# Side-chain changes in a minibinder against DivIVA

The target was the cell division protein DivIVA from Bacillales, in a sequence that may represent only one domain.

Target sequence: MSVKKWFSLEEANEMLPFVDQELKKMQGLKRNFEEKYTELRKQKNELAEKPGAEKDPFFVMEAELEFIQIEARGLIQNFQLTGVELKDIETGLVDFPALIEGQEVLLCWKQGEDRIRYYHGKDDGFAGRKPISD

The site combined a helical face, bearing aromatic and charged side chains, with a neighbouring region of strands and loops. An 85-residue minibinder was modelled against it.

Starting design: MSLKERQQAAKDKAASIVKKLVAAIKAGDKDEAYNEMLELIAHFKSATKGAPIDFRLELRDVVFNTLRENDETNPSVFIAVEFFQ

The two are predicted to dock like this:
Amino acid sequence: MSVKKWFSLEEANEMLPFVDQELKKMQGLKRNFEEKYTELRKQKNELAEKPGAEKDPFFVMEAELEFIQIEARGLIQNFQLTGVELKDIETGLVDFPALIEGQEVLLCWKQGEDRIRYYHGKDDGFAGRKPISD
Amino acid sequence: MSLKERQQAAKDKAASIVKKLVAAIKAGDKDEAYNEMLELIAHFKSATKGAPIDFRLELRDVVFNTLRENDETNPSVFIAVEFFQ
Repeated sequence: MSVKKWFSLEEANEMLPFVDQELKKMQGLKRNFEEKYTELRKQKNELAEKPGAEKDPFFVMEAELEFIQIEARGLIQNFQLTGVELKDIETGLVDFPALIEGQEVLLCWKQGEDRIRYYHGKDDGFAGRKPISD
Repeated sequence: MSLKERQQAAKDKAASIVKKLVAAIKAGDKDEAYNEMLELIAHFKSATKGAPIDFRLELRDVVFNTLRENDETNPSVFIAVEFFQ
């Protein structure tokens, strides 16, 4: 579920500590998920050599991945309820919907930047970011 | 090969892997589904290494659009794919 909200620059900047913290949680969970998937491949190869155990190990691994997916869904859904648009977890890219002179724009922040300095139009990409005046 | 041709080839390969993933899920072939997911992970990491952020976003769009075009509706599949990008 997404919530449409228009952020002022001040509101968006005030949210950055929260956004940064949530991105770090998502990034940590993403690494955990990747590790479990890699482990699943290893155990799958080992089980192909052992008839008779095929269901129990796959069921446990699938359950572990499902728990991580449930947690990830909750994090992403709670993030989306703020009205902030999550663009890329790996690079920490988010957009804040805003109005500049009545035009719909996206205030753009990439994790590591000290404050929001750029915006772009809905159809523009990250490379097309423009500095916010003043 | 030009940058645009390399990028299009990467998108085409991602779509092919996603189609195989969906087909394996529909067939109940869990072994093949896991293999295709691992192939997608490897491909995405290789194709986006050192690439501009906009190409990462474009490749993401190809992956998710291909899932939708092939009638995948399971939220857990979408979350898993989201996390490998």

Binder helices 2 and 4 lay against the target's helices, around Tyr37 and Phe33, while binder helix 3 met its strands and loops, around Asp88 and Phe126. All structures, and every gain or loss in binding, were computational predictions that no measurement confirmed. Each variant carried one change to the current lead, the best design at that point, and was compared with it.

## 1. Methionine in place of Asp54

With methionine in place of Asp54, the variant was far inferior by the score. The aspartate, on helix 3, had rested against target Gly125 and Phe126 and hydrogen-bonded to the backbone of Phe126 and Ala127. Methionine probably could not replace those bonds, and no reliable complex was predicted.

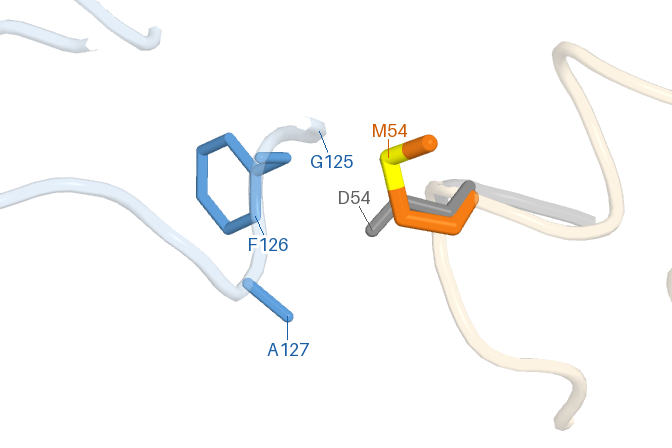
Methionine (orange) in place of Asp54 (gray), overlaid on the earlier pose, with target Gly125, Phe126 and Ala127 (blue). In every panel, a dashed line is a polar contact in that particular model; the discussion ignores those that don't recur across predictions.

## 2. Threonine in place of Ser76

Threonine in place of Ser76 was inferior by the score. The serine, on helix 4, had only grazed target Gln69, and the variant's placement was uncertain. So slight a contact did not explain the loss.

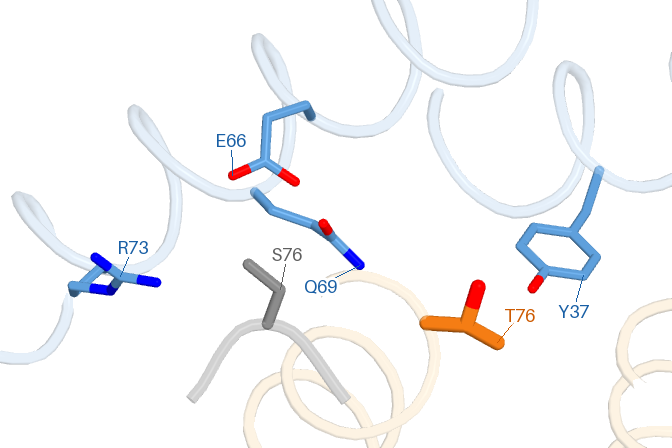
Threonine in place of Ser76, overlaid on the earlier pose near target Gln69 and Arg73.

## 3. Valine in place of Asp54

By the score, valine in place of Asp54 was far inferior. No dependable binding arrangement emerged, plausibly because valine's branched hydrocarbon offered no hydrogen-bond acceptor to the backbone of target Phe126 and Ala127.

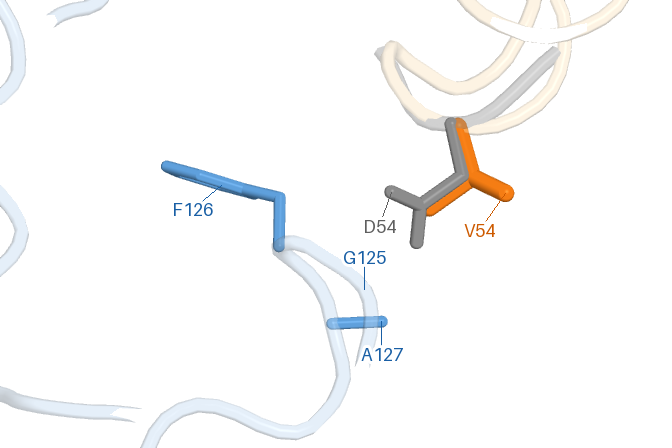
Valine in place of Asp54, overlaid on the earlier pose beside target Phe126 and Ala127.

## 4. Alanine in place of Lys30

Alanine in place of binder Lys30 left the score essentially unchanged and was not retained. The lysine, on helix 2, had merely brushed target Glu62, so there was probably little to lose. Alanine made no lasting contact, and binder Phe83 lost its packing against target Phe33.

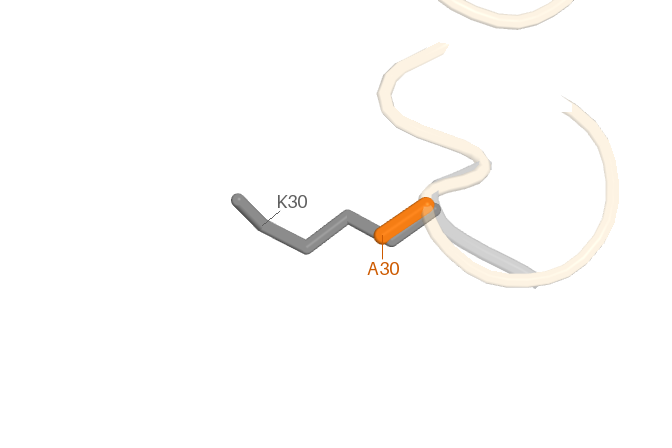
Alanine in place of binder Lys30, with the old binder overlaid on the new pose.

## 5. Leucine in place of Phe83

Leucine in place of Phe83 proved superior by the score, and this variant became the current lead. The phenylalanine, on helix 4, had touched target Leu29, Lys30, Phe33, Ala72, Ile76 and Ile89; leucine kept Lys30, Phe33 and Ala72. Elsewhere, binder Arg60 gained a salt bridge to target Asp88, and binder Pro75 settled against target Arg73. The smaller side chain may have let the whole binder seat better.

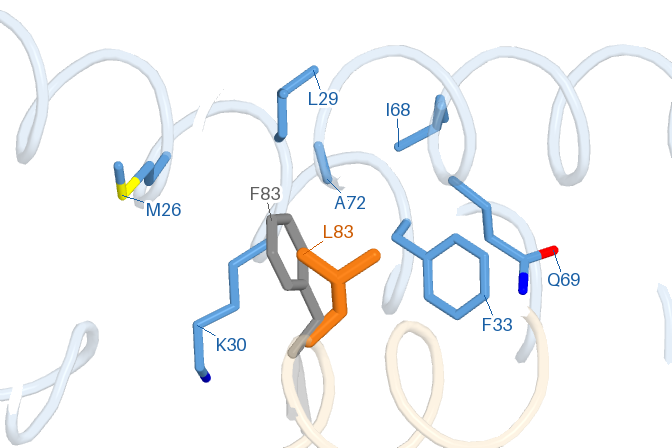
Leucine in place of Phe83, among target Lys30, Phe33 and Ala72.

## 6. Lysine in place of Arg60

The variant with lysine in place of Arg60 was superior by the score and became the current lead. At this helix 3 position, both residues hydrogen-bonded to the backbone of target Lys87 and formed a salt bridge with Asp88. The unchanged contacts left the gain unexplained.

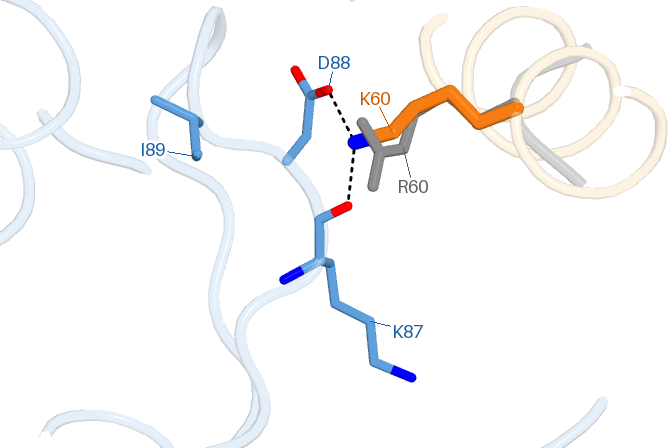
Lysine in place of Arg60, beside target Lys87 and Asp88.

## 7. Valine in place of Leu57

Valine in place of Leu57 was inferior by the score. Leucine, on helix 3, had lightly touched target Lys87, Asp88 and Leu93, and valine no longer reached Asp88. Its shorter reach or weaker helix preference may have contributed.

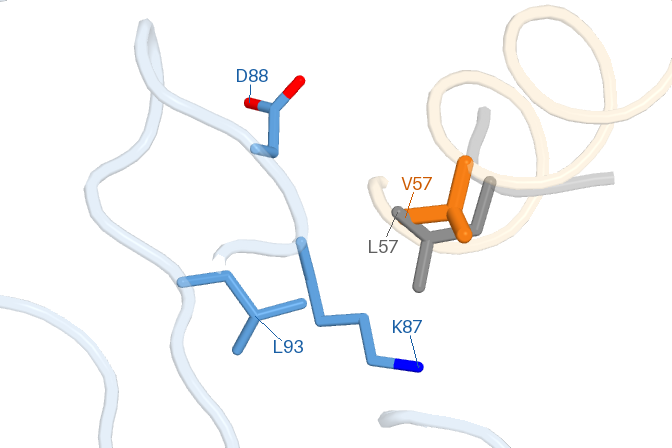
Valine in place of Leu57, near target Lys87, Asp88 and Leu93.

## 8. Tyrosine in place of Lys60

Tyrosine in place of Lys60 gave a variant far inferior by the score. It could not be placed with confidence. A bulky neutral ring presumably could not reproduce lysine's pairing with target Asp88 and the Lys87 backbone.

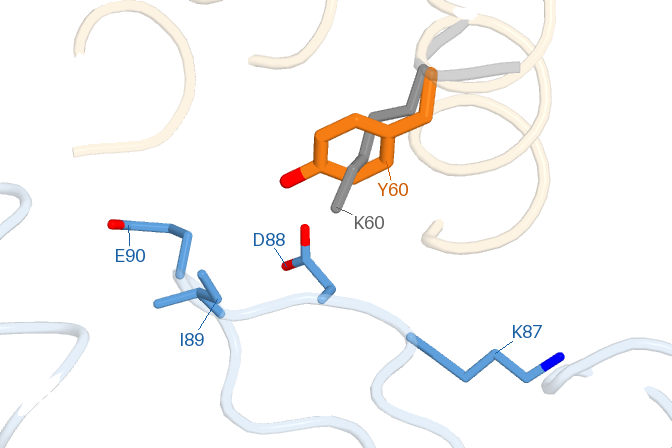
Tyrosine in place of Lys60, overlaid on the earlier pose beside target Lys87 and Asp88.

## 9. Phenylalanine in place of Leu83

Restoring phenylalanine in place of Leu83 made the design inferior by the score. The ring regained target Leu29 and Ile89, but binder Pro75 lost contact with target Arg73. This mirrored variant 5, suggesting that extra bulk here compromised the fit elsewhere along helix 4.

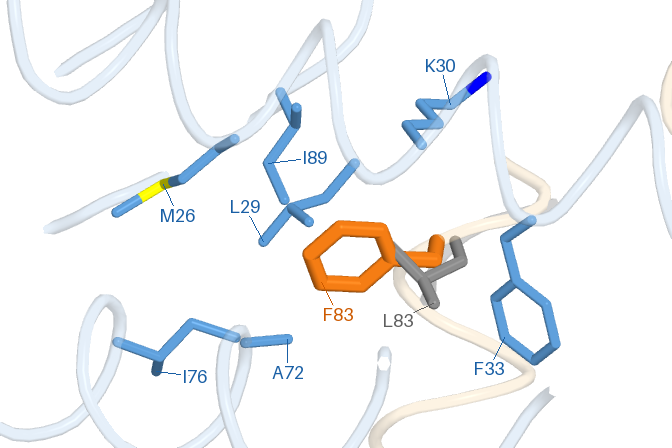
Phenylalanine in place of Leu83, among target Leu29, Phe33 and Ile89.

## 10. Lysine in place of Asp54

Lysine in place of Asp54 was far inferior by the score. The binder shifted, and lysine lay against target Ala127 without aspartate's backbone hydrogen bonds. A positively charged donor probably suited the loop's amide groups poorly.

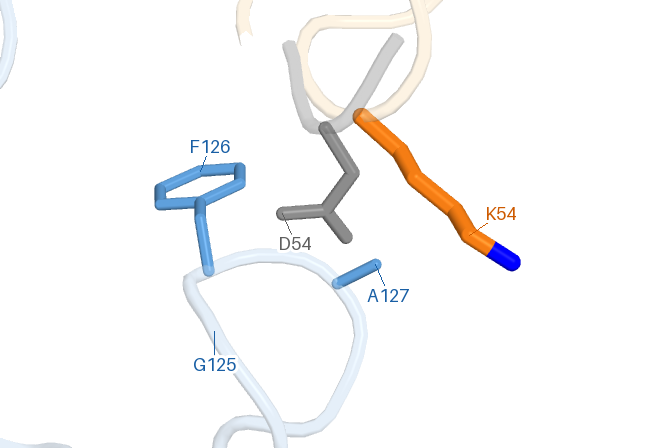
Lysine in place of Asp54, beside target Gly125, Phe126 and Ala127.

## 11. Serine in place of Asp54

With serine in place of Asp54, the design was far inferior by the score. No well-defined complex resulted. Although polar, serine lacked aspartate's reach and charge, which suggested that polarity alone could not satisfy the target loop.

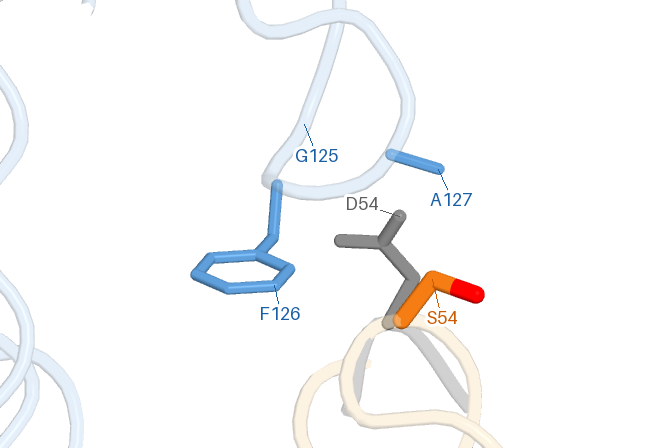
Serine in place of Asp54, overlaid on the earlier pose beside target Phe126 and Ala127.

## 12. Lysine in place of Arg56

Lysine in place of Arg56 was comparable by the score, and the current lead stood. Arginine, on helix 3, had contacted target Asp88 and Glu90, forming a salt bridge with the former. Lysine paired with both, and binder Ile53 gained contact with target Asp88. Either long cation apparently suited this acidic patch.

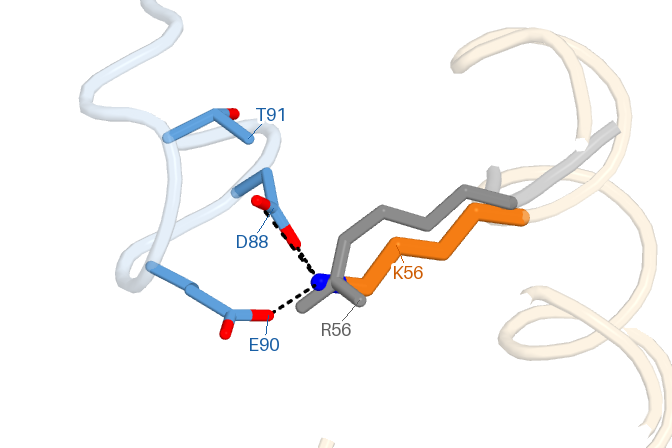
Lysine in place of Arg56, facing target Asp88 and Glu90.

## 13. Aspartate in place of Leu57

By the score, aspartate in place of Leu57 was far inferior. The binder's position became uncertain. Where leucine had skimmed target Asp88 and Leu93, a carboxylate may have been repelled by the first and poorly solvated beside the second.

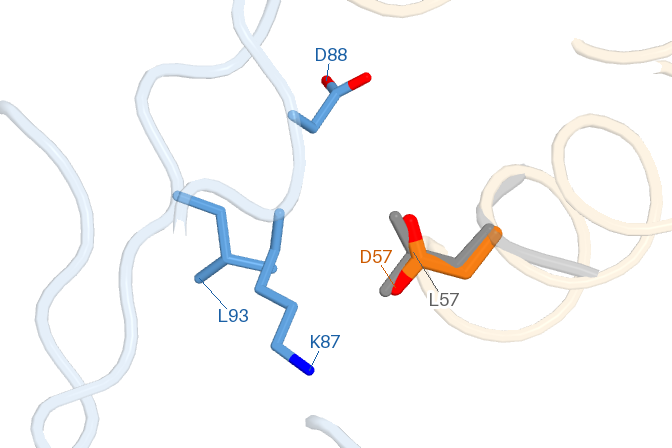
Aspartate in place of Leu57, overlaid on the earlier pose near target Asp88 and Leu93.

## 14. Tryptophan in place of Ile53

Tryptophan in place of Ile53 proved far inferior by the score. Isoleucine, on helix 3, had nestled against target Lys110 and Phe126. The variant had no trustworthy placement, perhaps because the indole was too large for that space.

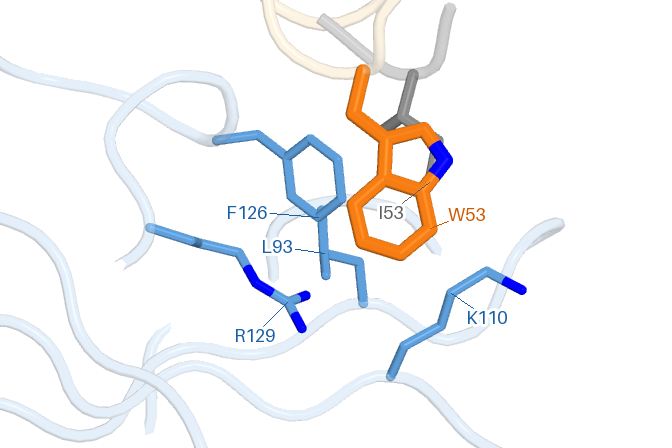
Tryptophan in place of Ile53, near target Leu93, Lys110 and Phe126.

## 15. Asparagine in place of Arg56

The variant carrying asparagine in place of Arg56 was far inferior by the score. Its binding mode remained unresolved, probably because a short neutral amide could not preserve the salt bridge to target Asp88.

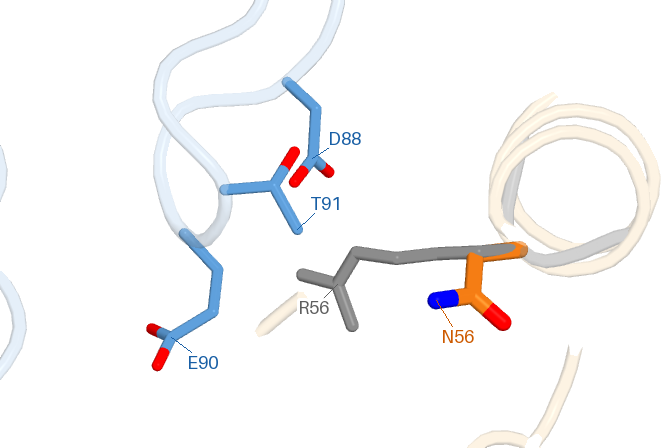
Asparagine in place of Arg56, near target Asp88 and Glu90.

## 16. Glycine in place of Arg56

Glycine in place of Arg56 was likewise far inferior by the score. No side chain remained to meet target Asp88 and Glu90, and no convincing complex was predicted. Glycine may also have loosened the helix.

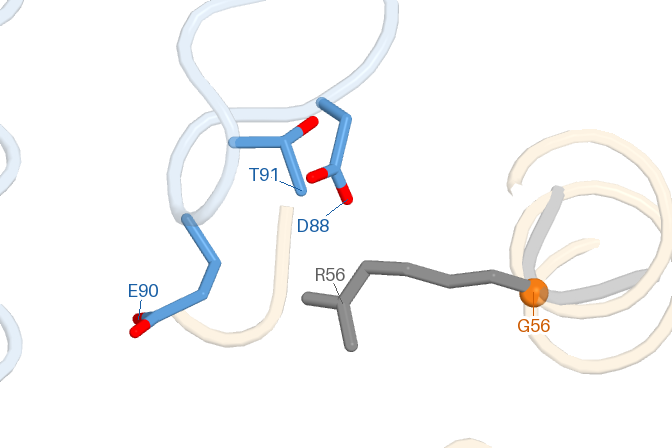
Glycine in place of Arg56, with target Asp88, Glu90 and Thr91.

## 17. Threonine in place of Arg56

Threonine in place of Arg56 also left the design far inferior by the score. It could not be positioned reliably. A hydroxyl seemed no substitute for a positive charge reaching target Asp88.

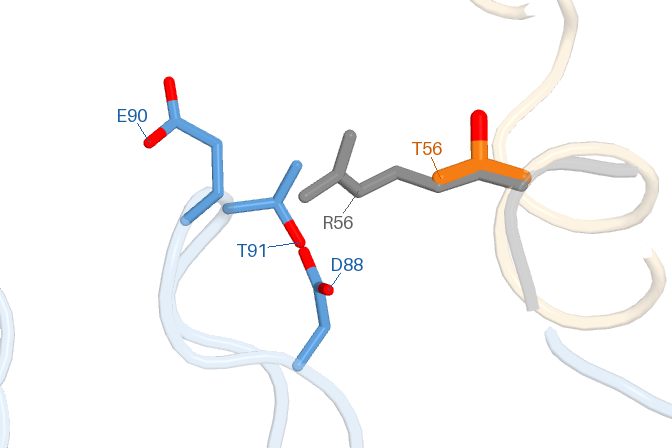
Threonine in place of Arg56, overlaid on the earlier pose near target Asp88 and Glu90.

## 18. Tyrosine in place of Leu57

With tyrosine in place of Leu57, the variant was far inferior by the score. The ring packed against target Asp88 and Leu93, which leucine had only brushed. Closer contact did not itself explain the loss, although the ring may have crowded the salt bridges to target Asp88.

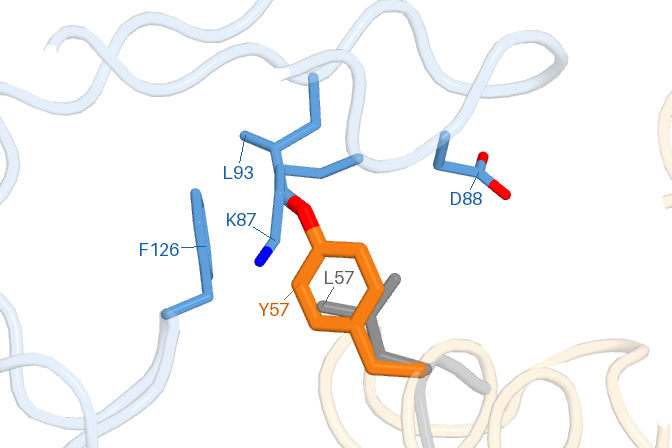
Tyrosine in place of Leu57, beside target Asp88 and Leu93.

## 19. Aspartate in place of Leu38

Aspartate in place of Leu38 was far superior by the score and was carried forward. Leucine, on helix 2, had simply rested against target Tyr37 and Arg41. Aspartate hydrogen-bonded to the tyrosine and formed a salt bridge with the arginine, probably matching their polar ends better. Binder Tyr34 also gained a hydrogen bond to target Glu62, as did the backbone of binder Leu83 to target Lys30, while binder Lys45 lost its salt bridge to target Glu34.

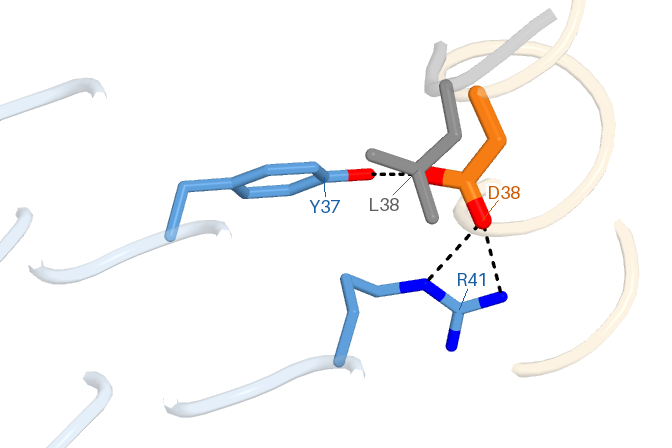
Aspartate in place of Leu38, beside target Tyr37 and Arg41.

## The final design and the target's preferences

Variant 19 was the best overall. It combined Asp38, Lys60 and Leu83, was far superior to the start by the score, and had a confidently predicted interface.

Final design: MSLKERQQAAKDKAASIVKKLVAAIKAGDKDEAYNEMDELIAHFKSATKGAPIDFRLELKDVVFNTLRENDETNPSVFIAVELFQ

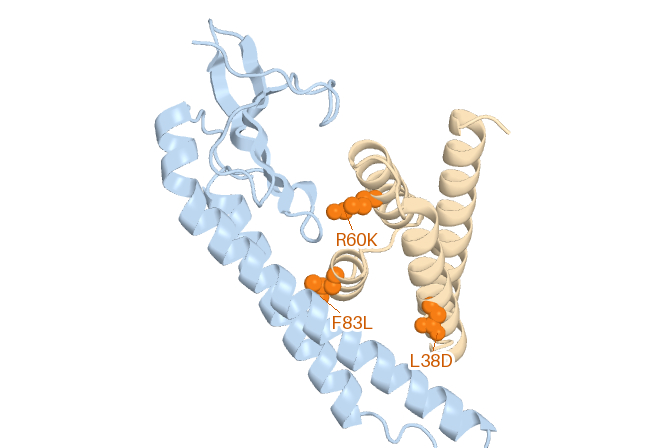
The final complex, with the target pale blue, the binder pale orange and side chains differing from the start as orange spheres.

Against the target's helices, the predictions favored aspartate at binder position 38, facing target Tyr37 and Arg41, and leucine over phenylalanine at 83. Binder Tyr34, Ile79 and Phe84 also packed against this face but were never varied.

On binder helix 3, they favored aspartate at 54 for the target's loop backbone, and long cations at 56 and 60 for target Asp88. Arginine or lysine served at 56, whereas lysine was preferred at 60. Isoleucine at 53, leucine at 57 and, on helix 4, serine at 76 outperformed the replacements tried. The changes to avoid, given their large predicted cost to binding, were losing the carboxylate at 54, removing either positive charge, introducing an acid at 57, and placing large aromatic rings at 53 or 57.